Shaping a nanobody interface against a bacterial NifU family protein

The target is a bacterial protein of the NifU family, or possibly one domain of it. The site lies mainly on two helical stretches, where nonpolar side chains and small glycines sit among charged residues.

Target sequence: MAGYKGPLVKPEVKALDAGEVQGVDRELIAKVLEVLDRDVRPGLKRDGGDIQVLAVEEGVVKVKMAGACFGCGAQKRTVEDGIKNHLMRLIPEIKGVEDHTLNIPA

The binder is a nanobody with the starting sequence: QVQLQESGGGTVQPGGSLKLSCSAAPEYSSSLDVMGWFRQAPGQEREFVAGILLFFGTPYYADSVKGRFTISRDNAMNAVYLQMNSVKAEDTAVYYCAASDYPGKYWSEKDFNYWGQGTQVTVSS

The two are predicted to dock like this:
Amino acid sequence: MAGYKGPLVKPEVKALDAGEVQGVDRELIAKVLEVLDRDVRPGLKRDGGDIQVLAVEEGVVKVKMAGACFGCGAQKRTVEDGIKNHLMRLIPEIKGVEDHTLNIPA
Amino acid sequence: QVQLQESGGGTVQPGGSLKLSCSAAPEYSSSLDVMGWFRQAPGQEREFVAGILLFFGTPYYADSVKGRFTISRDNAMNAVYLQMNSVKAEDTAVYYCAASDYPGKYWSEKDFNYWGQGTQVTVSS
Repeated sequence: MAGYKGPLVKPEVKALDAGEVQGVDRELIAKVLEVLDRDVRPGLKRDGGDIQVLAVEEGVVKVKMAGACFGCGAQKRTVEDGIKNHLMRLIPEIKGVEDHTLNIPA
Repeated sequence: QVQLQESGGGTVQPGGSLKLSCSAAPEYSSSLDVMGWFRQAPGQEREFVAGILLFFGTPYYADSVKGRFTISRDNAMNAVYLQMNSVKAEDTAVYYCAASDYPGKYWSEKDFNYWGQGTQVTVSS
């Protein structure tokens, strides 16, 4: 299941909206969304991608990412690590970032 | 203890262009999150000009230079550049490259840990 250019269903990525993010700590969610919108999304959009936050639970930000390199494990993993490091440095409560882009076939 | 090296300063006529460069030694490049430029005219406080997040490439500009200056990065060269177009007399200052291993929120002098020695830009007829 290499899948990079196959019949993969690309994820739809929406504008960041706090009301659609799962999690109980609404202030933390707002901080995460603010940082991503300010620092991360402009660069991702310039490269043909974007990011959506699905949940912030127990310090873990669960995301869905899309872009020209979607399904391209190395580039996506590098971007995920960069986002994790950026968020953890700016928001002490953040412990990690998980990519939950679930449209890649097994 | 990051070593920053600026270059490109000099004299330019009003309306002209100048390109500043700043590089960090290769052993520091993986530890930096942000680089940017500040400037200081005689008798003034050091003010933010432009900055860029090294990983994401996201640029930021002071209102006074927006549309005239462009910051860019070259990760292969461990460098950032400030392209100054349509320069004005008010752009005359010592320009300092600055860097941090912490991205900061406010783009203020206090958000930057490492500083170059400065390069003079003079806009005169």

All structures and outcomes here are computed, with nothing measured in a laboratory. Residues are numbered sequentially along each chain, not by an antibody convention.

At the start, the binder's CDR2 loop supplies most of the interface. Its Phe55 and Phe56 lie against the target helix that includes Thr78 to His86, while its Leu53, Thr58 and Tyr60 gather around target Asp39. Asp33 in CDR1 and Tyr102 in CDR3 meet target Arg89. Each trial begins from the best design so far.

Trial 1 introduces Y60E and K105Q, and the binder is now predicted to bind less readily. Binder Tyr60 hydrogen-bonds to target Asp39 and the Arg38 backbone, while Lys105 in CDR3 only grazes that arginine. The variant cannot be placed reliably, but glutamate would plausibly lose the tyrosine's bonds and bring a negative charge near the aspartate.

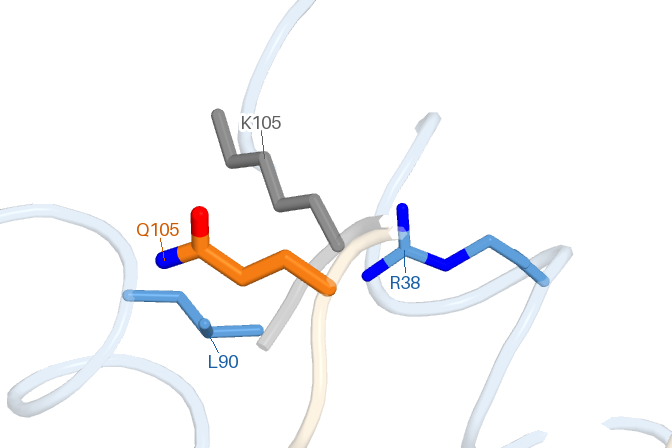
K105Q overlaid on the earlier pose near target Arg38 and Leu90, with the old side chain gray, the new one orange and target residues blue. The close-ups each come from a single predicted structure, whose polar contacts are dashed; the discussion ignores those that don't recur across predictions.

Trial 2 evaluates G57N and Y60W, and the result is a looser predicted binder than the best design so far. Binder Gly57 hydrogen-bonds through its backbone to target Arg46. No dependable pose emerges. Asparagine may restrict a loop shape that glycine allows, or tryptophan may fit poorly where tyrosine meets target Asp39.

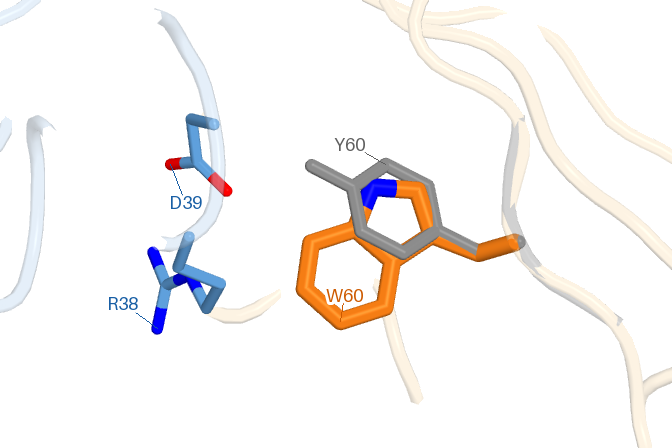
Y60W overlaid on the earlier pose, beside target Arg38 and Asp39.

In trial 3, with F56L and G57Q, predicted binding deteriorates sharply. The ring of binder Phe56 spans both target helices, touching Val40, Gly82, Ile83 and His86. Leucine is also nonpolar but lacks that broad, flat face, and glutamine removes the neighboring glycine's flexibility. Either could matter, as the new contacts are uncertain.

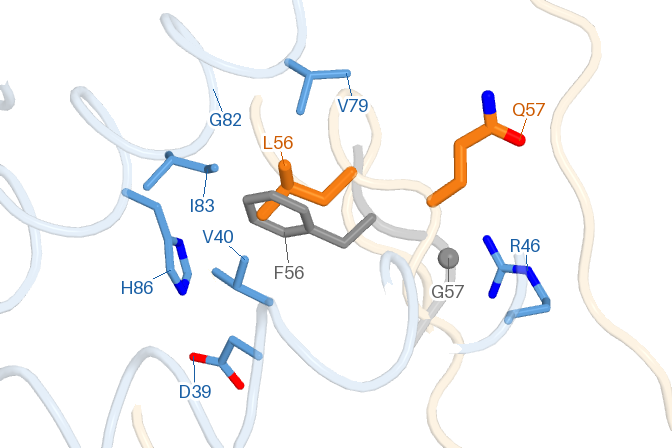
F56L and G57Q with target Val40, Arg46, Gly82, Ile83 and His86.

The D33P and G104H variant of trial 4 is predicted to engage the target far less strongly. Binder Asp33 forms a salt bridge with target Arg89, whereas Gly104 in CDR3 has no consistent partner. Proline cannot supply the charge and may distort CDR1, although without a trustworthy pose the histidine's share is unknown.

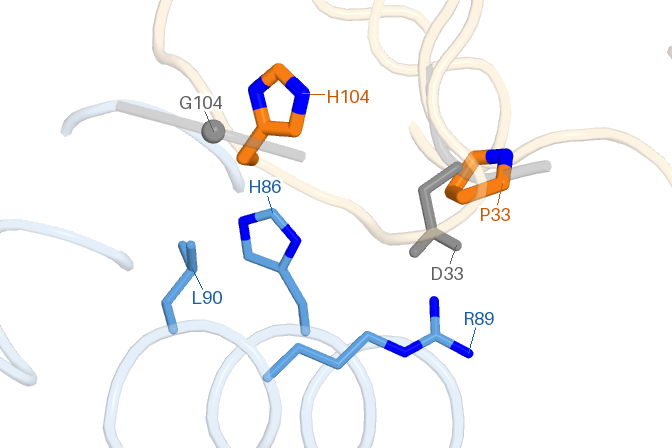
D33P and G104H overlaid on the earlier pose, near target His86, Arg89 and Leu90.

Trial 5 brings in L53Y and F56Y, and the binder is expected to bind far less readily. Binder Leu53 rests against target Asp39, close to the largely nonpolar patch that holds binder Phe56. The variant finds no well-defined position. Tyrosine adds bulk at the first site and a hydroxyl at the second, which may crowd the interface or bury a polar group without a partner.

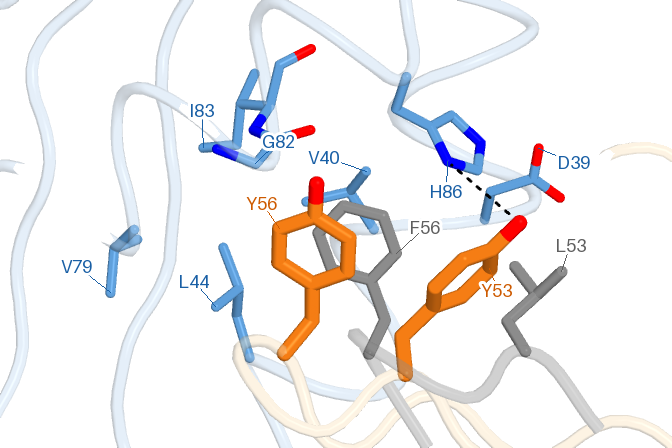
L53Y and F56Y with target Asp39, Val40, Leu44, Ile83 and His86.

Trial 6 tests S29A and P59T, which give a tighter predicted binder. Position 29 in CDR1 has no lasting target contact before or after. Pro59 in CDR2 just brushes target Arg46, and threonine gives up even that, so the contacts do not explain the gain. An effect on loop conformation is possible. Both substitutions are carried forward.

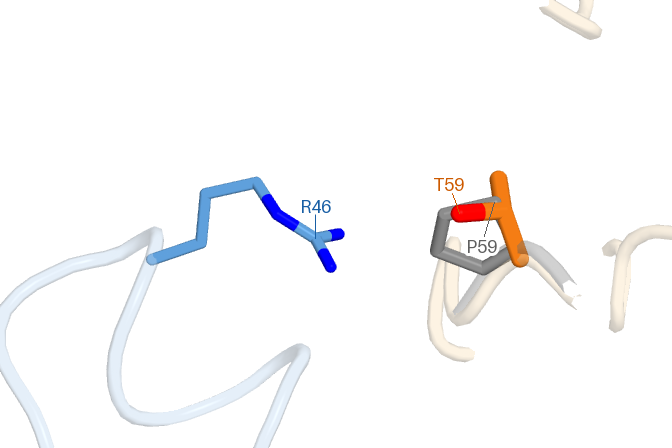
P59T beside target Arg46.

With T58R and Y60V in trial 7, computed binding falls far below that of the best design so far. Binder Thr58 fits against target Asp39 and Pro42 and hydrogen-bonds to the Asp39 backbone. The new arrangement is unresolved, but arginine is probably too long for so close a fit, and valine cannot reproduce the hydrogen bond from binder Tyr60 to the aspartate.

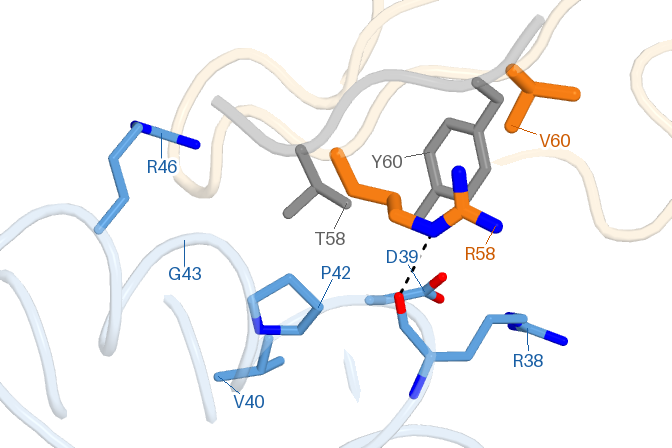
T58R and Y60V with target Arg38, Asp39, Pro42, Gly43 and Arg46.

The D33Q and G57D variant of trial 8 is modelled as engaging the target less strongly. Binder Asp57 keeps the backbone hydrogen bond to target Arg46, but neutral Gln33 in the binder loses the salt bridge to target Arg89 and finds no replacement. The missing charge pair is the visible change, though replacing the glycine may also carry a cost.

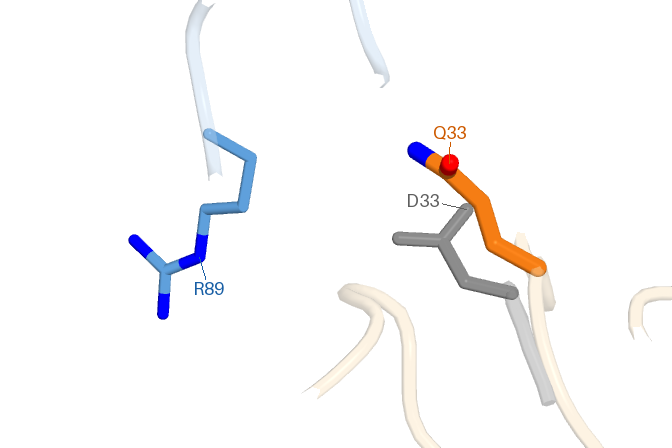
D33Q beside target Arg89.

Trial 9 places G104P and K105R in CDR3, and the binder is now predicted to bind more readily. Where glycine has no regular contact, Pro104 lightly touches target Arg38 and Leu90. Lysine only skims those same residues, but binder Arg105 lies against Leu90, hydrogen-bonds to its backbone, and bonds through its own backbone to Arg38. Arginine offers both a packing surface and hydrogen bond donors, and proline may stiffen the loop in a useful shape. Their contributions cannot be separated, and both are kept.

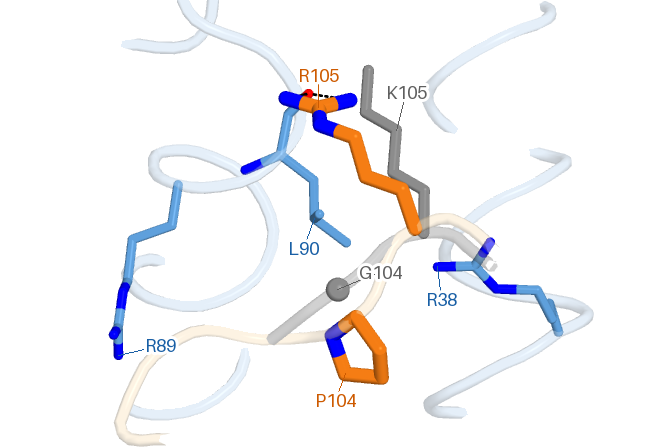
G104P and K105R with target Arg38, Arg89 and Leu90.

Trial 10 examines F56Y and Y102F, and the result is a far looser predicted binder. One substitution adds a hydroxyl to the ring facing target Val40 and Ile83. The other removes one from binder Tyr102, which lies along target Arg89 and hydrogen-bonds to its backbone. No reliable complex is obtained, but the pair may put polarity where it is unwelcome while removing it where it has a partner.

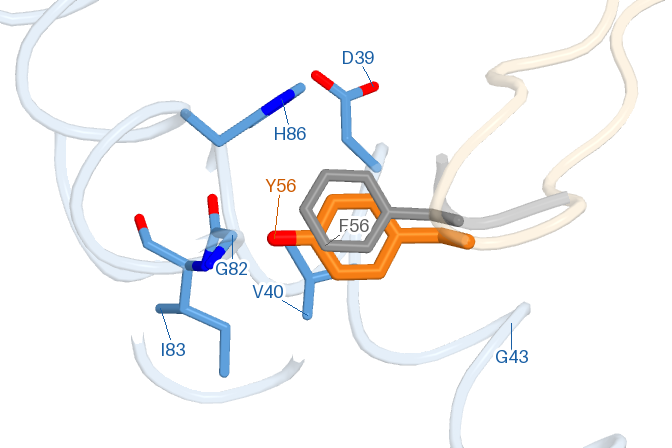
F56Y with target Val40, Gly43, Gly82, Ile83 and His86.

In trial 11, with F55H and Y60K, predicted binding stays about the same. Binder Phe55 covers target Thr78, Val79 and Gly82, whereas the smaller histidine reaches only Gly82. Binder Lys60 loses the tyrosine's hydrogen bonds to target Arg38 and Asp39. These losses leave the outcome unexplained, although lysine's charge might compensate by attracting the aspartate at a distance. Neither aromatic residue appears indispensable, but the substitutions are not retained.

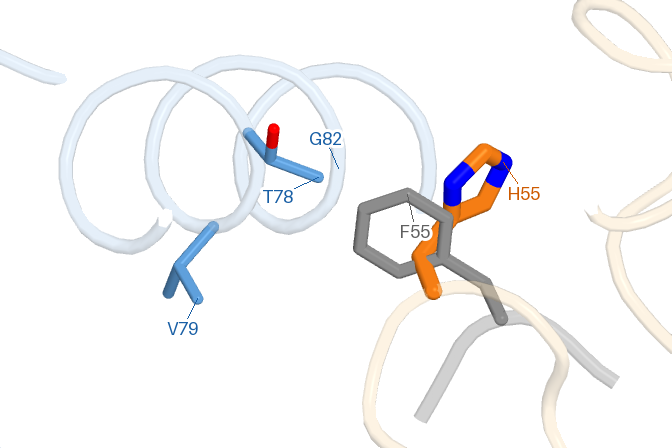
F55H beside target Thr78, Val79 and Gly82.

The F56Y and D101Y variant of trial 12 is expected to engage the target far less strongly. Asp101 in CDR3 hydrogen-bonds through its backbone to target Arg89, and a bulky tyrosine could disturb that part of the loop. The variant's placement is uncertain. F56Y has now fared badly with three different companions, which suggests, without proving, that its hydroxyl is poorly tolerated.

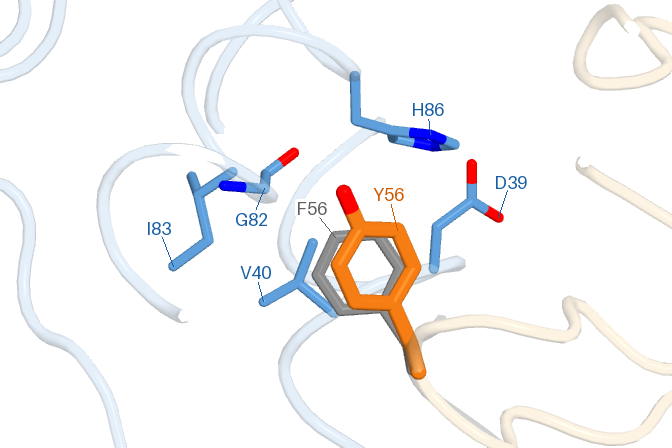
F56Y overlaid on the earlier pose, among target Val40, Gly82, Ile83 and His86.

Trial 13 introduces L53Y and P104E, and the binder is predicted to bind far less readily. Binder Tyr53 touches target His86 as well as Asp39, while Glu104 loses the proline's light contacts. Elsewhere, binder Phe56 gains a backbone hydrogen bond with target Leu44, and binder Arg73 a salt bridge with target Asp47. However, binder Phe55 leaves target Val79 and Gly82, and binder Tyr102 loses its bond to target Arg89. The larger ring or the less rigid CDR3 may trade a good fit for a poorer one.

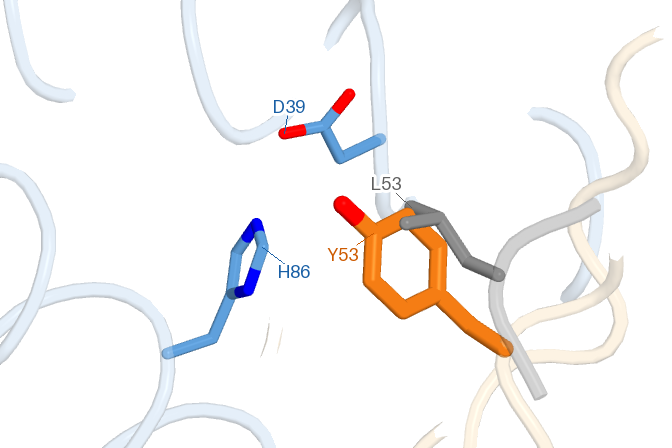
L53Y beside target Asp39 and His86.

Trial 14 evaluates F56I and R105N, which yield a far looser predicted binder. Isoleucine touches the same target residues as phenylalanine, though a branched chain may fill the space less well than a ring. Binder Asn105 loses the arginine's hydrogen bonds and scarcely reaches target Leu90. Binder Thr59 gains a hydrogen bond to target Arg46, while binder Phe55 slips off target Val79. Either substitution could account for the decline.

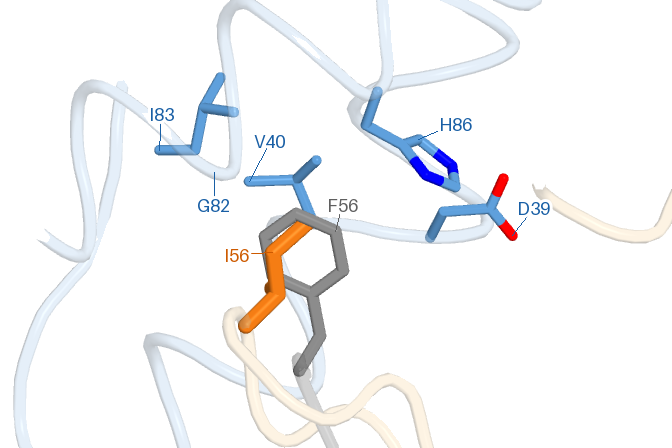
F56I with target Val40, Gly82, Ile83 and His86.

With L53E and P104V in trial 15, modelled binding weakens greatly. Glutamate would put a negative charge where binder Leu53 meets target Asp39, and valine removes proline's constraint on CDR3 near target Arg38 and Leu90. Repulsion and a loosened loop are reasonable explanations, but there is no firm pose against which to check them.

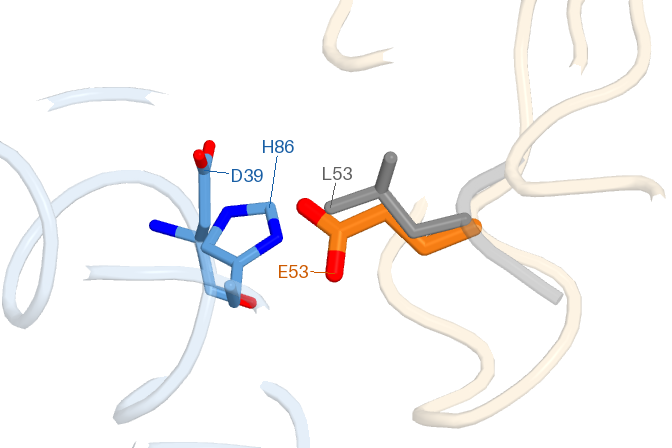
L53E overlaid on the earlier pose, beside target Asp39 and His86.

The V34A and K110D variant of trial 16 is predicted to engage the target more strongly. Neither position 34 in CDR1 nor position 110 in CDR3 contacts the target consistently, before or after. Yet binder Phe48, in the framework, now rests on target Pro7, and the backbone of binder Pro104 hydrogen-bonds to target Arg38. The effect seems indirect, perhaps arising from how the loops settle on the nanobody. Both substitutions are carried forward.

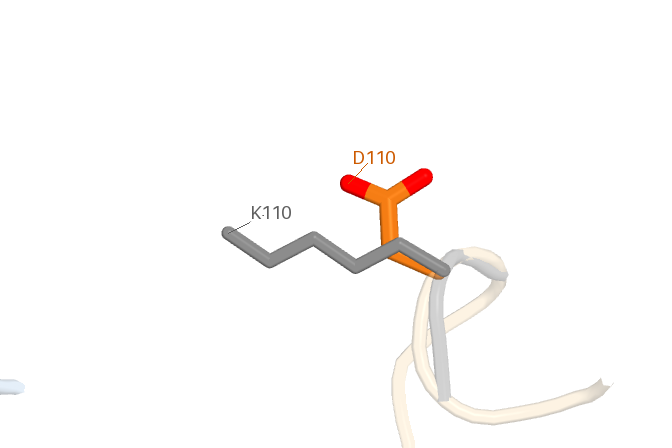
K110D with the old binder overlaid on the new pose and no target residue near enough to draw.

Trial 17 makes T59E and Y60D, and the binder is expected to bind far less readily. Binder Glu59 turns a glancing contact with target Arg46 into a salt bridge. Binder Asp60, however, loses the tyrosine's contacts with target Val9, Arg38 and Asp39. The pose shifts, separating binder Phe48 from target Pro7 and binder Leu53 from target His86, and breaking the bond from binder Tyr102 to target Arg89. As in trial 1, an acid at position 60 may be repelled by target Asp39.

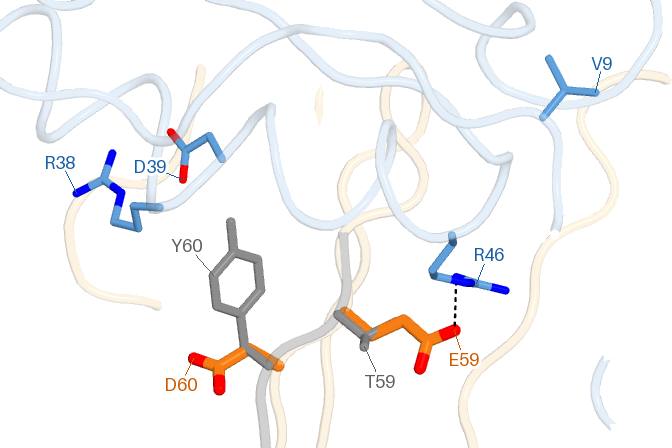
T59E and Y60D with target Val9, Arg38, Asp39 and Arg46.

Trial 18 tests P103M and Y106D in CDR3, and the result is a far looser predicted binder. Binder Pro103 nestles against target His86, Arg89 and Leu90, but methionine misses Leu90. Binder Asp106 meets target Tyr4, replacing the tyrosine's faint contact with target Gly6 and Pro7. In CDR2, Leu53 leaves target His86, and Thr58 and Tyr60 lose their respective bonds to the backbones of target Gly43 and Arg38. Reshaping one loop apparently unsettles another.

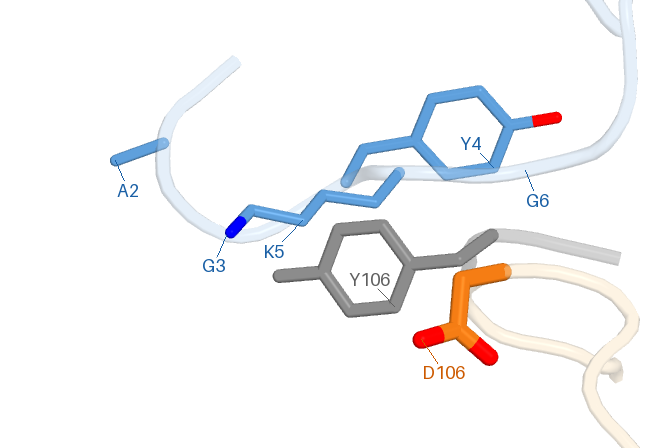
Y106D beside target Ala2 to Gly6, including Tyr4.

In trial 19, with L53V and F55Y, predicted binding deteriorates greatly. The shorter valine hardly reaches target Asp39 and His86. Binder Tyr55 adds a hydrogen bond to the backbone of target Thr78 but loses contact with Val79. Binder Asp33 exchanges its salt bridge with target Arg89 for a hydrogen bond to His86, and binder Phe48 leaves target Pro7. The new hydrogen bonds seem not to repay the lost packing and charge pairing.

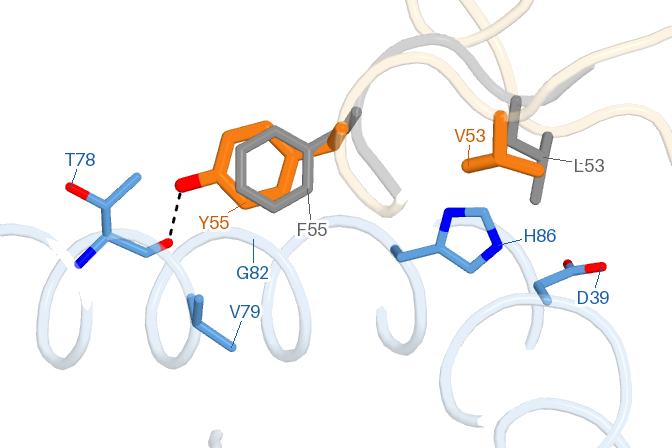
L53V and F55Y with target Asp39, Thr78, Val79, Gly82 and His86.

The best design overall comes from trial 16. It carries S29A, V34A, P59T, G104P, K105R and K110D, and is predicted to bind far better than the starting nanobody, through a confidently modelled interface.

Final sequence: QVQLQESGGGTVQPGGSLKLSCSAAPEYASSLDAMGWFRQAPGQEREFVAGILLFFGTTYYADSVKGRFTISRDNAMNAVYLQMNSVKAEDTAVYYCAASDYPPRYWSEDDFNYWGQGTQVTVSS

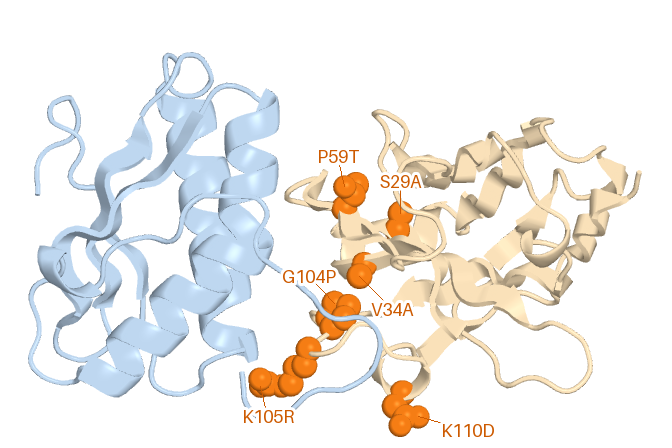
The final complex, with the target pale blue, the binder pale orange and side chains that differ from the start as orange spheres.

Because every substitution comes in a pair, preferences at single positions remain inferences. The predictions favor a close-fitting CDR2, with phenylalanine at 56 against target Val40, Gly82, Ile83 and His86, leucine at 53, glycine at 57 and a compact, hydrogen-bonding threonine at 58. Binder Phe55 and Tyr60 extend this surface, although histidine and lysine are tolerated there together. Around target Arg89 and Leu90, the predictions favor a binder with an acidic Asp33, a hydroxyl-bearing Tyr102, prolines at 103 and 104, and a long, hydrogen-bonding Arg105. Substitutions away from the contact surface can also help.

The predictions disfavor designs that put tyrosine or an aliphatic side chain at binder position 56, resize or charge position 53, enlarge 57 or 58, place an acid at 60, or remove the charge at 33. They also suggest that a new hydrogen bond or salt bridge is worth little against this target if it comes at the expense of the existing fit across the two helices.